# A helical minibinder against a putative pre-16S rRNA nuclease

An aspartate at the head of a largely hydrophobic loop marks this site on a bacterial putative pre-16S rRNA nuclease. Proline, leucine and isoleucine side chains follow it, and a helix nearby presents a second aspartate. The binder is a 65-residue pair of helices. All structures and binding changes described here come from computer prediction, and none from the bench.

Target sequence: MTLFYGRILGIDYGSKRIGVAVSDPLKIISQGVGTLENDDRTFDRLKKIITEREIDLIVVGMPYTDDGGKGKKALEVDAFIESLIRTTDVGIVTWDESFSSVNAQRSFIDGGMKKKQRRQKQRVDEMAARLMLQDYLDHRPGG

Starting binder: SIERKEKTLPILESMYLGGIDYVEENKDDDSPEGREKKEETMPIIYPLAEEIKELRREIRELKAQ

The two are predicted to dock like this:
Amino acid sequence: MTLFYGRILGIDYGSKRIGVAVSDPLKIISQGVGTLENDDRTFDRLKKIITEREIDLIVVGMPYTDDGGKGKKALEVDAFIESLIRTTDVGIVTWDESFSSVNAQRSFIDGGMKKKQRRQKQRVDEMAARLMLQDYLDHRPGG
Amino acid sequence: SIERKEKTLPILESMYLGGIDYVEENKDDDSPEGREKKEETMPIIYPLAEEIKELRREIRELKAQ
Repeated sequence: MTLFYGRILGIDYGSKRIGVAVSDPLKIISQGVGTLENDDRTFDRLKKIITEREIDLIVVGMPYTDDGGKGKKALEVDAFIESLIRTTDVGIVTWDESFSSVNAQRSFIDGGMKKKQRRQKQRVDEMAARLMLQDYLDHRPGG
Repeated sequence: SIERKEKTLPILESMYLGGIDYVEENKDDDSPEGREKKEETMPIIYPLAEEIKELRREIRELKAQ
């Protein structure tokens, strides 16, 4: 009757900052963890989160363009995933952000934040990771 | 109504996460008391998890209309 499964890590990649969210152990609710600077220590920090939160699956948002192709950001995400594969043995899947409520909400927030503050951008990135992971949890097979 | 469901959801999620925290705080306690705490709590958590999933699905469907 104990919890036998690990948590899911949700990642919203950005060239400057990476949003991070983690599920509960039964994989029902996504909770924002924060943001990481995207620098040469990023993968060490992710490795620490993976160990401490007992992560058994990583979900990375994939921002396809409106025509279903990969723009510049999606190619950066591909490169990020290649590096992440070398960092951990935990399985990695992508989640399509092109038509999700996460994508629509991010566009609205970015449009309203013309004069941006660093803390507001970090909150947006963390929230994007949380909403993307929640969308994954809600729509994956088996709930 | 969608408003009632949206007000109910965070309450269920809070109860659920509190229960999860309680079980995790006792996960390494293999004494009879530690096992009992987990055994008494998980039957409350599992139905909450299912109710949360269903309520989240219902809210999504109503917003898509």

Each design is compared with the template, the best binder so far. Substitutions are always in the binder.

## The hydrophobic loop and its borders

We begin with E39->P + Y46->M + A49->L, all in the second helix. E39 grazes target M1, Y46 rests on target L26, and A49 lies against target I28. The modelled interface deteriorates sharply, leaving no reliable pose. Proline may disturb the helix, and leucine may crowd a space suited to alanine, but these effects cannot be separated.

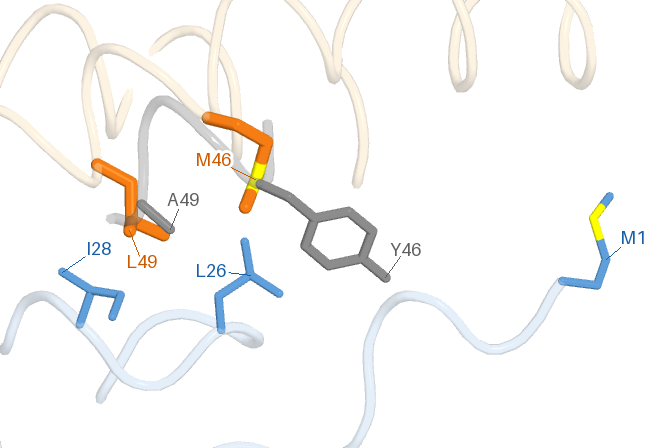
A49->L and Y46->M near target M1, L26 and I28, with old side chains in gray, new ones in orange and target residues in blue. Only one of the repeated predictions is pictured each time, with dashes for its possible hydrogen bonds; the text follows the consensus of the predictions, so the two can differ.

In Y16->K + E24->M + E39->Y, the original Y16 hydrogen-bonds to target D24 and packs against it and the neighboring L26, I28 and I29. Binder E24 forms a salt bridge with target R7, while E39 is peripheral. The predicted effect is strongly negative, and the binder cannot be placed with confidence. Lysine could pair with an aspartate but lacks the ring to cover this loop, and methionine cannot keep the salt bridge.

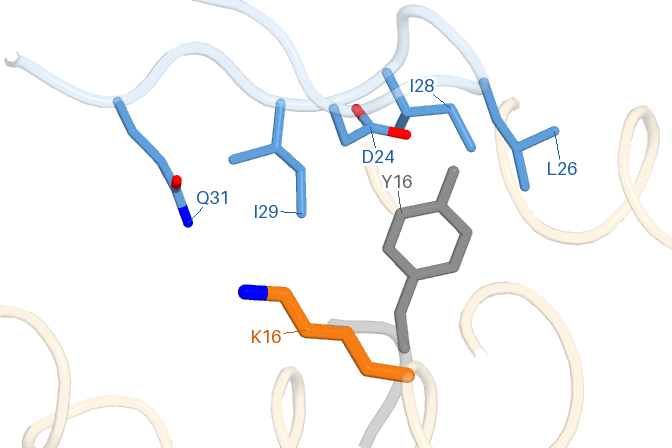
Y16->K beside target D24, L26, I28, I29 and Q31.

Y16->N + E39->L + I52->F changes the same tyrosine, the marginal E39, and I52, which touches target I28. This combination is predicted to be highly deleterious, again without a dependable pose. Asparagine can hydrogen-bond but is short and polar, so lost packing is a plausible cause, as is crowding by F52.

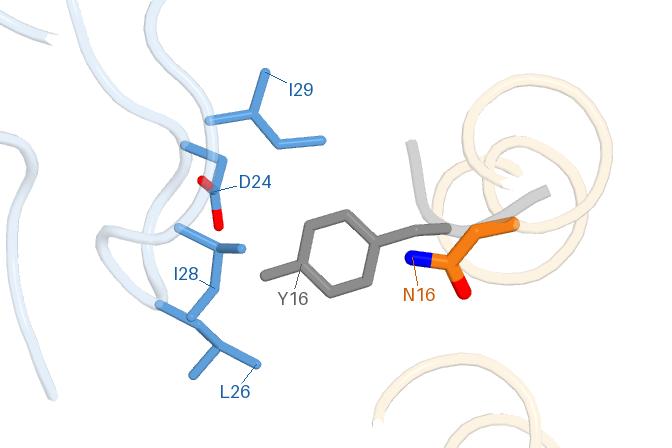
Y16->N laid onto the template's pose, with target D24, L26, I28 and I29.

## The target helix and the loop's edges

R56->L replaces an arginine that lies along target Q134 and makes a salt bridge to target D138. The modelled interface deteriorates. The binder shifts, bringing L56 onto target R130, L131 and Q134, while Y16 loses target L26 and I28. Other contacts form, including a salt bridge from E13 to target R130, but apparently do not compensate. The arginine probably helps hold the binder in register.

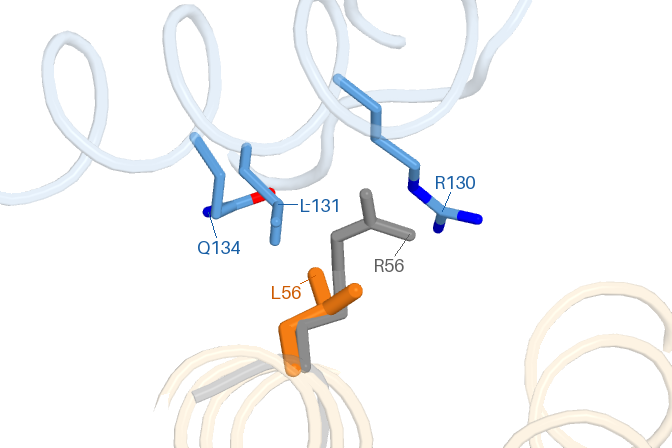
R56->L with target R130, L131 and Q134, the old binder laid onto the new pose.

E13->T alters a first-helix glutamate that packs against target I29. It is predicted to be beneficial, and T13 enters the template. Threonine keeps the same partner, so the gain may come from setting a compact, uncharged side chain against a hydrophobic one.

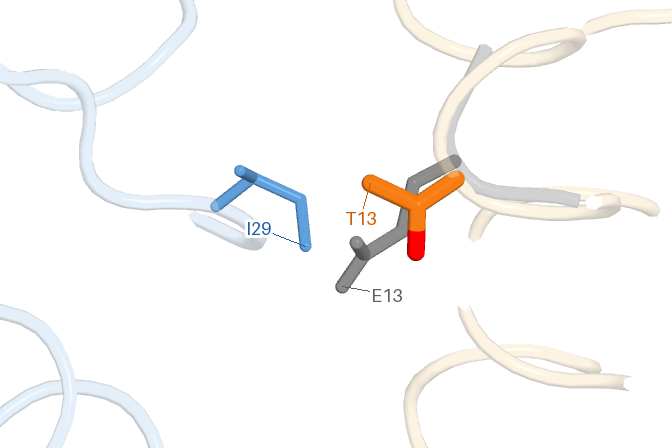
E13->T next to target I29.

M42, which in this template contacts target F4, is the site of M42->L. The predicted effect is neutral, and methionine stays. Leucine meets F4 too, suggesting that either nonpolar side chain serves.

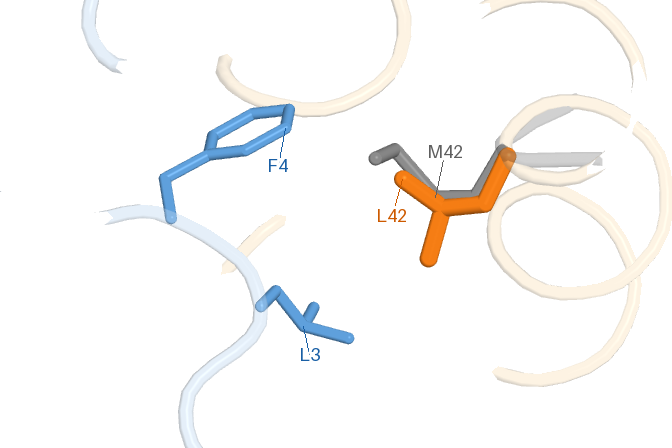
M42->L near target L3 and F4.

Y16->K + E24->R + R60->V spans the interface. Y16 covers the target loop and bonds to D24, and binder E24 touches target F4 and pairs with target R7. R60 contacts target D138 and H139, engaging D138 through both a salt bridge and a backbone hydrogen bond. The modelled interface deteriorates severely, and no credible pose emerges. Besides the lost ring, R24 would face a like charge and valine cannot pair with D138, so any of the three could contribute.

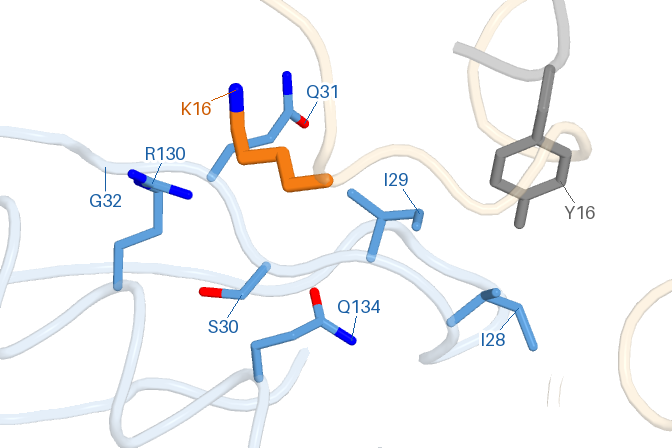
Y16->K laid onto the template's pose, with target I28, I29, S30, Q31, G32, R130 and Q134.

For D30->Y + Y46->F + R56->F, the starting points are a binder loop residue with no stable target contact, the tyrosine on target L26, and the arginine on target Q134 and D138. The predicted effect is large and negative. Y30 finds no partner and F46 keeps L26. F56 packs against target I29, Q134 and D138 but cannot form the salt bridge, and R60 loses its packing on D138. Weakened pairing with that aspartate seems the likeliest explanation.

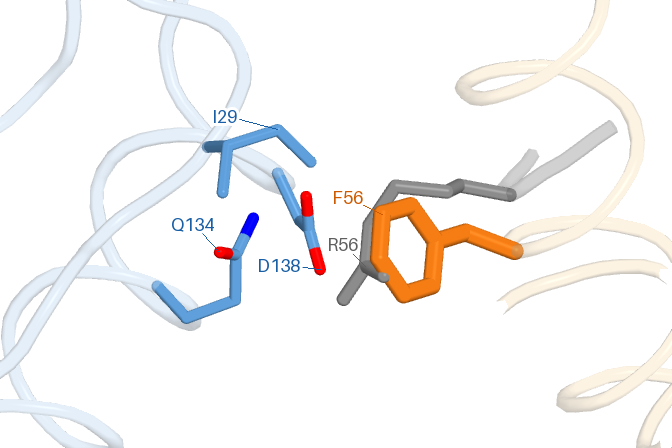
R56->F among target I29, Q134 and D138.

R35->F + I52->L + R56->L combines a position without a steady partner, the isoleucine on target I28, and the arginine paired with target D138. The design is predicted to be deleterious. F35 stays out of the interface and L52 reaches target I28 and I29, but L56 only brushes the surface and A49 loses I28. The missing salt bridge is again a reasonable suspect.

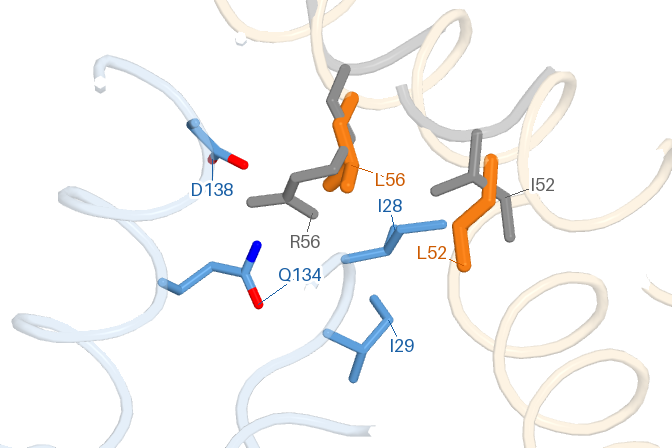
R56->L and I52->L with target I28, I29, Q134 and D138.

## The rim of the interface

I45->T changes a residue that only skims target L26. The predicted effect is negative. T45 has no lasting target contact, and M42 loses target F4, although E24 gains target P25. Isoleucine may support the neighboring packing in a way that the smaller, more polar threonine cannot.

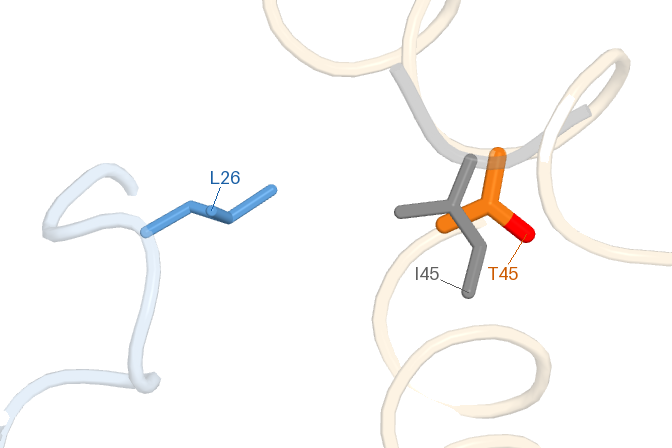
I45->T near target L26.

D21->A removes a first-helix carboxylate with no steady target partner. The modelled interface is essentially unchanged, so D21 stays. Alanine makes no contact either, consistent with a position outside the binding surface.

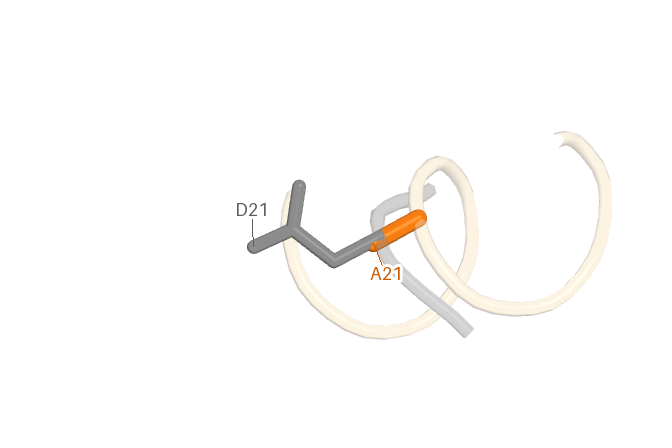
D21->A, with no target residue close enough to be drawn.

D30->N + P43->A + E51->I alters one residue in the binder's loop and two in its second helix, none in regular contact with the target. The modelled interface improves, and all three join T13 in the template. The new side chains make no stable target contacts, and R56 loses its packing on target D138 while retaining the salt bridge, so the contacts do not explain the gain. Replacing a proline might steady the helix, but no substitution can be credited individually.

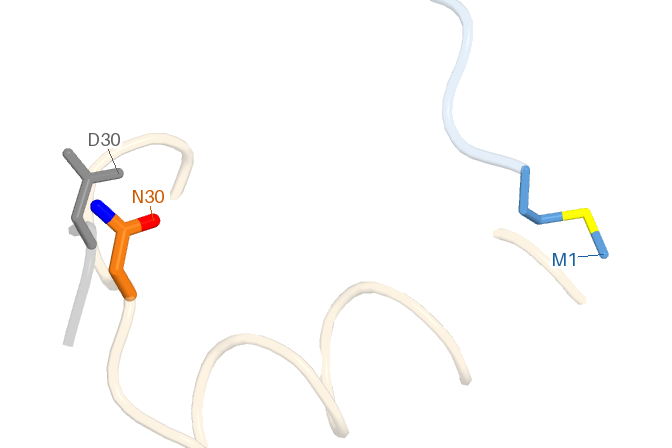
D30->N with target M1.

E39->A shortens a glutamate that has no consistent target contact in this template. It is predicted to be neutral and is not kept. A39 also lacks a partner, hinting that the glutamate itself contributes little to predicted binding.

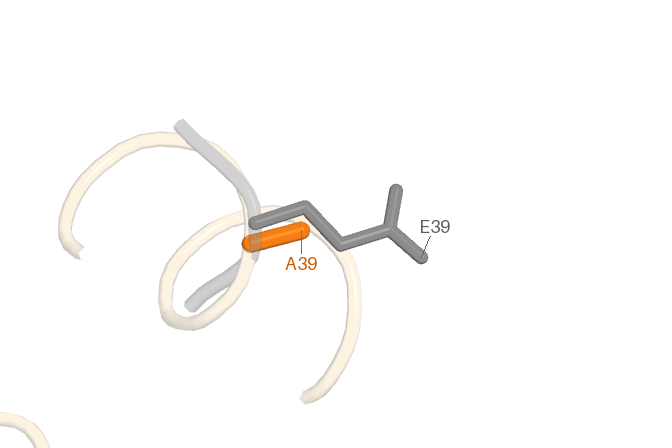
E39->A, with no target residue within drawing range.

## The second helix and its neighbors

R56->S replaces the side chain that runs along target Q134 to pair with D138. The modelled interface deteriorates greatly. Serine makes no steady contact with the target. Together with the leucine and phenylalanine designs, this suggests that the position needs both reach and positive charge.

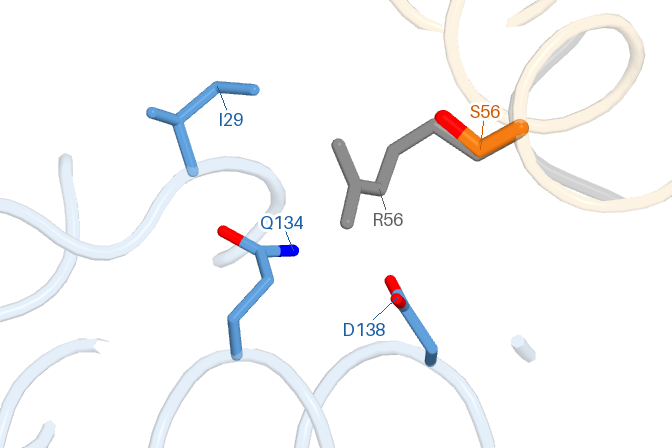
R56->S with target I29, Q134 and D138.

In I20->V + A49->P + R60->Q, the template's I20 packs against target F4, P25 and L26, A49 meets target I28, and R60 holds target D138 by side chain and backbone. The predicted effect is strongly negative. The pose moves: V20 retains only P25, P49 still touches I28, and Q60 disengages. E24 and M42 also lose target F4, and Y46 loses target L26. Reduced hydrophobic bulk, a proline within the helix and a lost charge could each play a part.

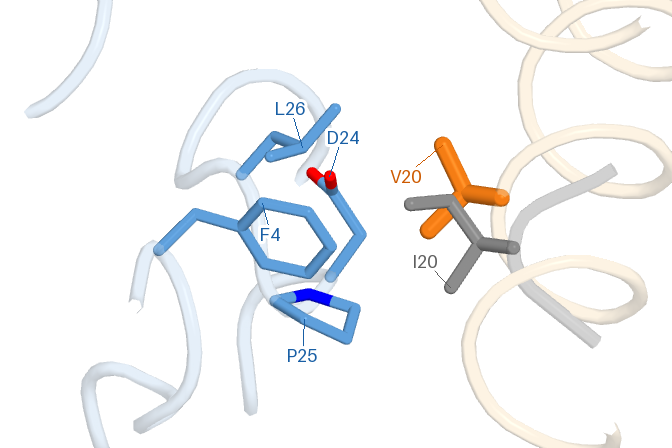
I20->V beside target F4, D24, P25 and L26.

K7->M + D21->A + E39->A replaces three charged residues, none with a persistent target contact. The combination is predicted to be neutral, and the template stands. The replacements stay clear of the target too, in keeping with the individual results for the two alanines.

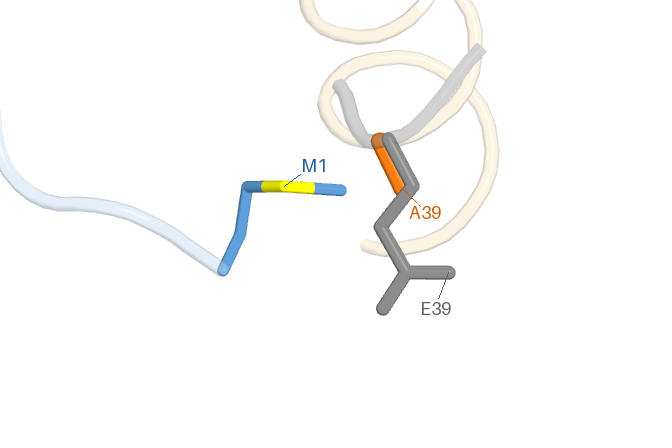
E39->A with target M1.

I45->Y + R56->L + R60->F changes the isoleucine bordering target L26 and both arginines paired with target D138. The modelled interface deteriorates markedly. The binder shifts, placing L56 on target R130, L131 and Q134 and F60 on target L131, while Y45 has no steady partner. T13 and L17 lose target I29, and Y16 loses target L26, despite new loop contacts from E24, M42 and Y46. The shift resembles that with R56->L alone, supporting the idea that pairing with D138 helps position the binder.

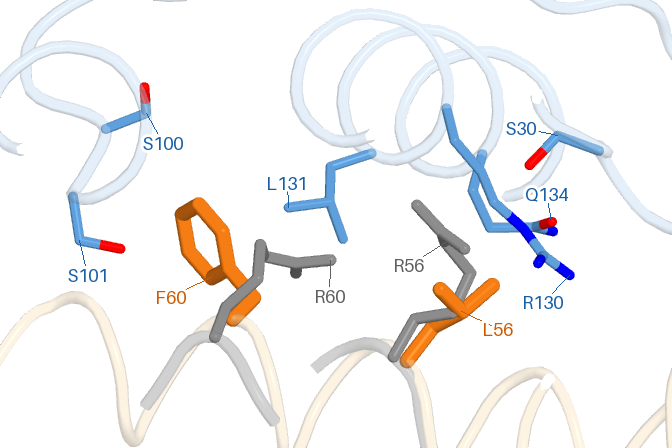
R60->F and R56->L with target S30, S100, S101, R130, L131 and Q134, the old binder laid onto the new pose.

## What this target wants

The best design carries E13->T + D30->N + P43->A + E51->I. Its modelled interface is confident and greatly improved over the start.

Final binder: SIERKEKTLPILTSMYLGGIDYVEENKDDNSPEGREKKEETMAIIYPLAEIIKELRREIRELKAQ

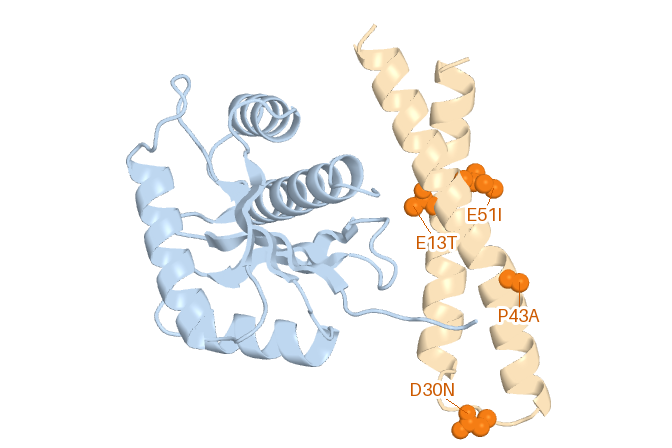
The final complex, with the target in pale blue, the binder in pale orange and the side chains that differ from the start as orange spheres.

The predictions favor close nonpolar packing over the target loop, flanked by charge pairs. Binder Y16 covers target L26, I28 and I29 and hydrogen-bonds to D24. Every design lacking it fares badly, though it is never changed alone. Around it, I20 covers target F4, P25 and L26, Y46 meets L26, A49 and K53 meet I28, and L17 meets I29 and Q31. Uncharged threonine is preferred to glutamate at binder position 13, beside target I29.

At one flank, binder V23, E24 and methionine or leucine at 42 pack on target F4, and E24 pairs with target R7. At the other, R56 and R60 engage target D138, with the clearest evidence for keeping arginine at 56.

The predictions argue against hydrophobic or short replacements for R56, threonine at binder position 45 and, less certainly, new prolines in the second helix. Binder positions 7, 21 and 39 tolerate the methionine or alanine replacements described, while changes away from the contact surface, at 30, 43 and 51, are favored as a group.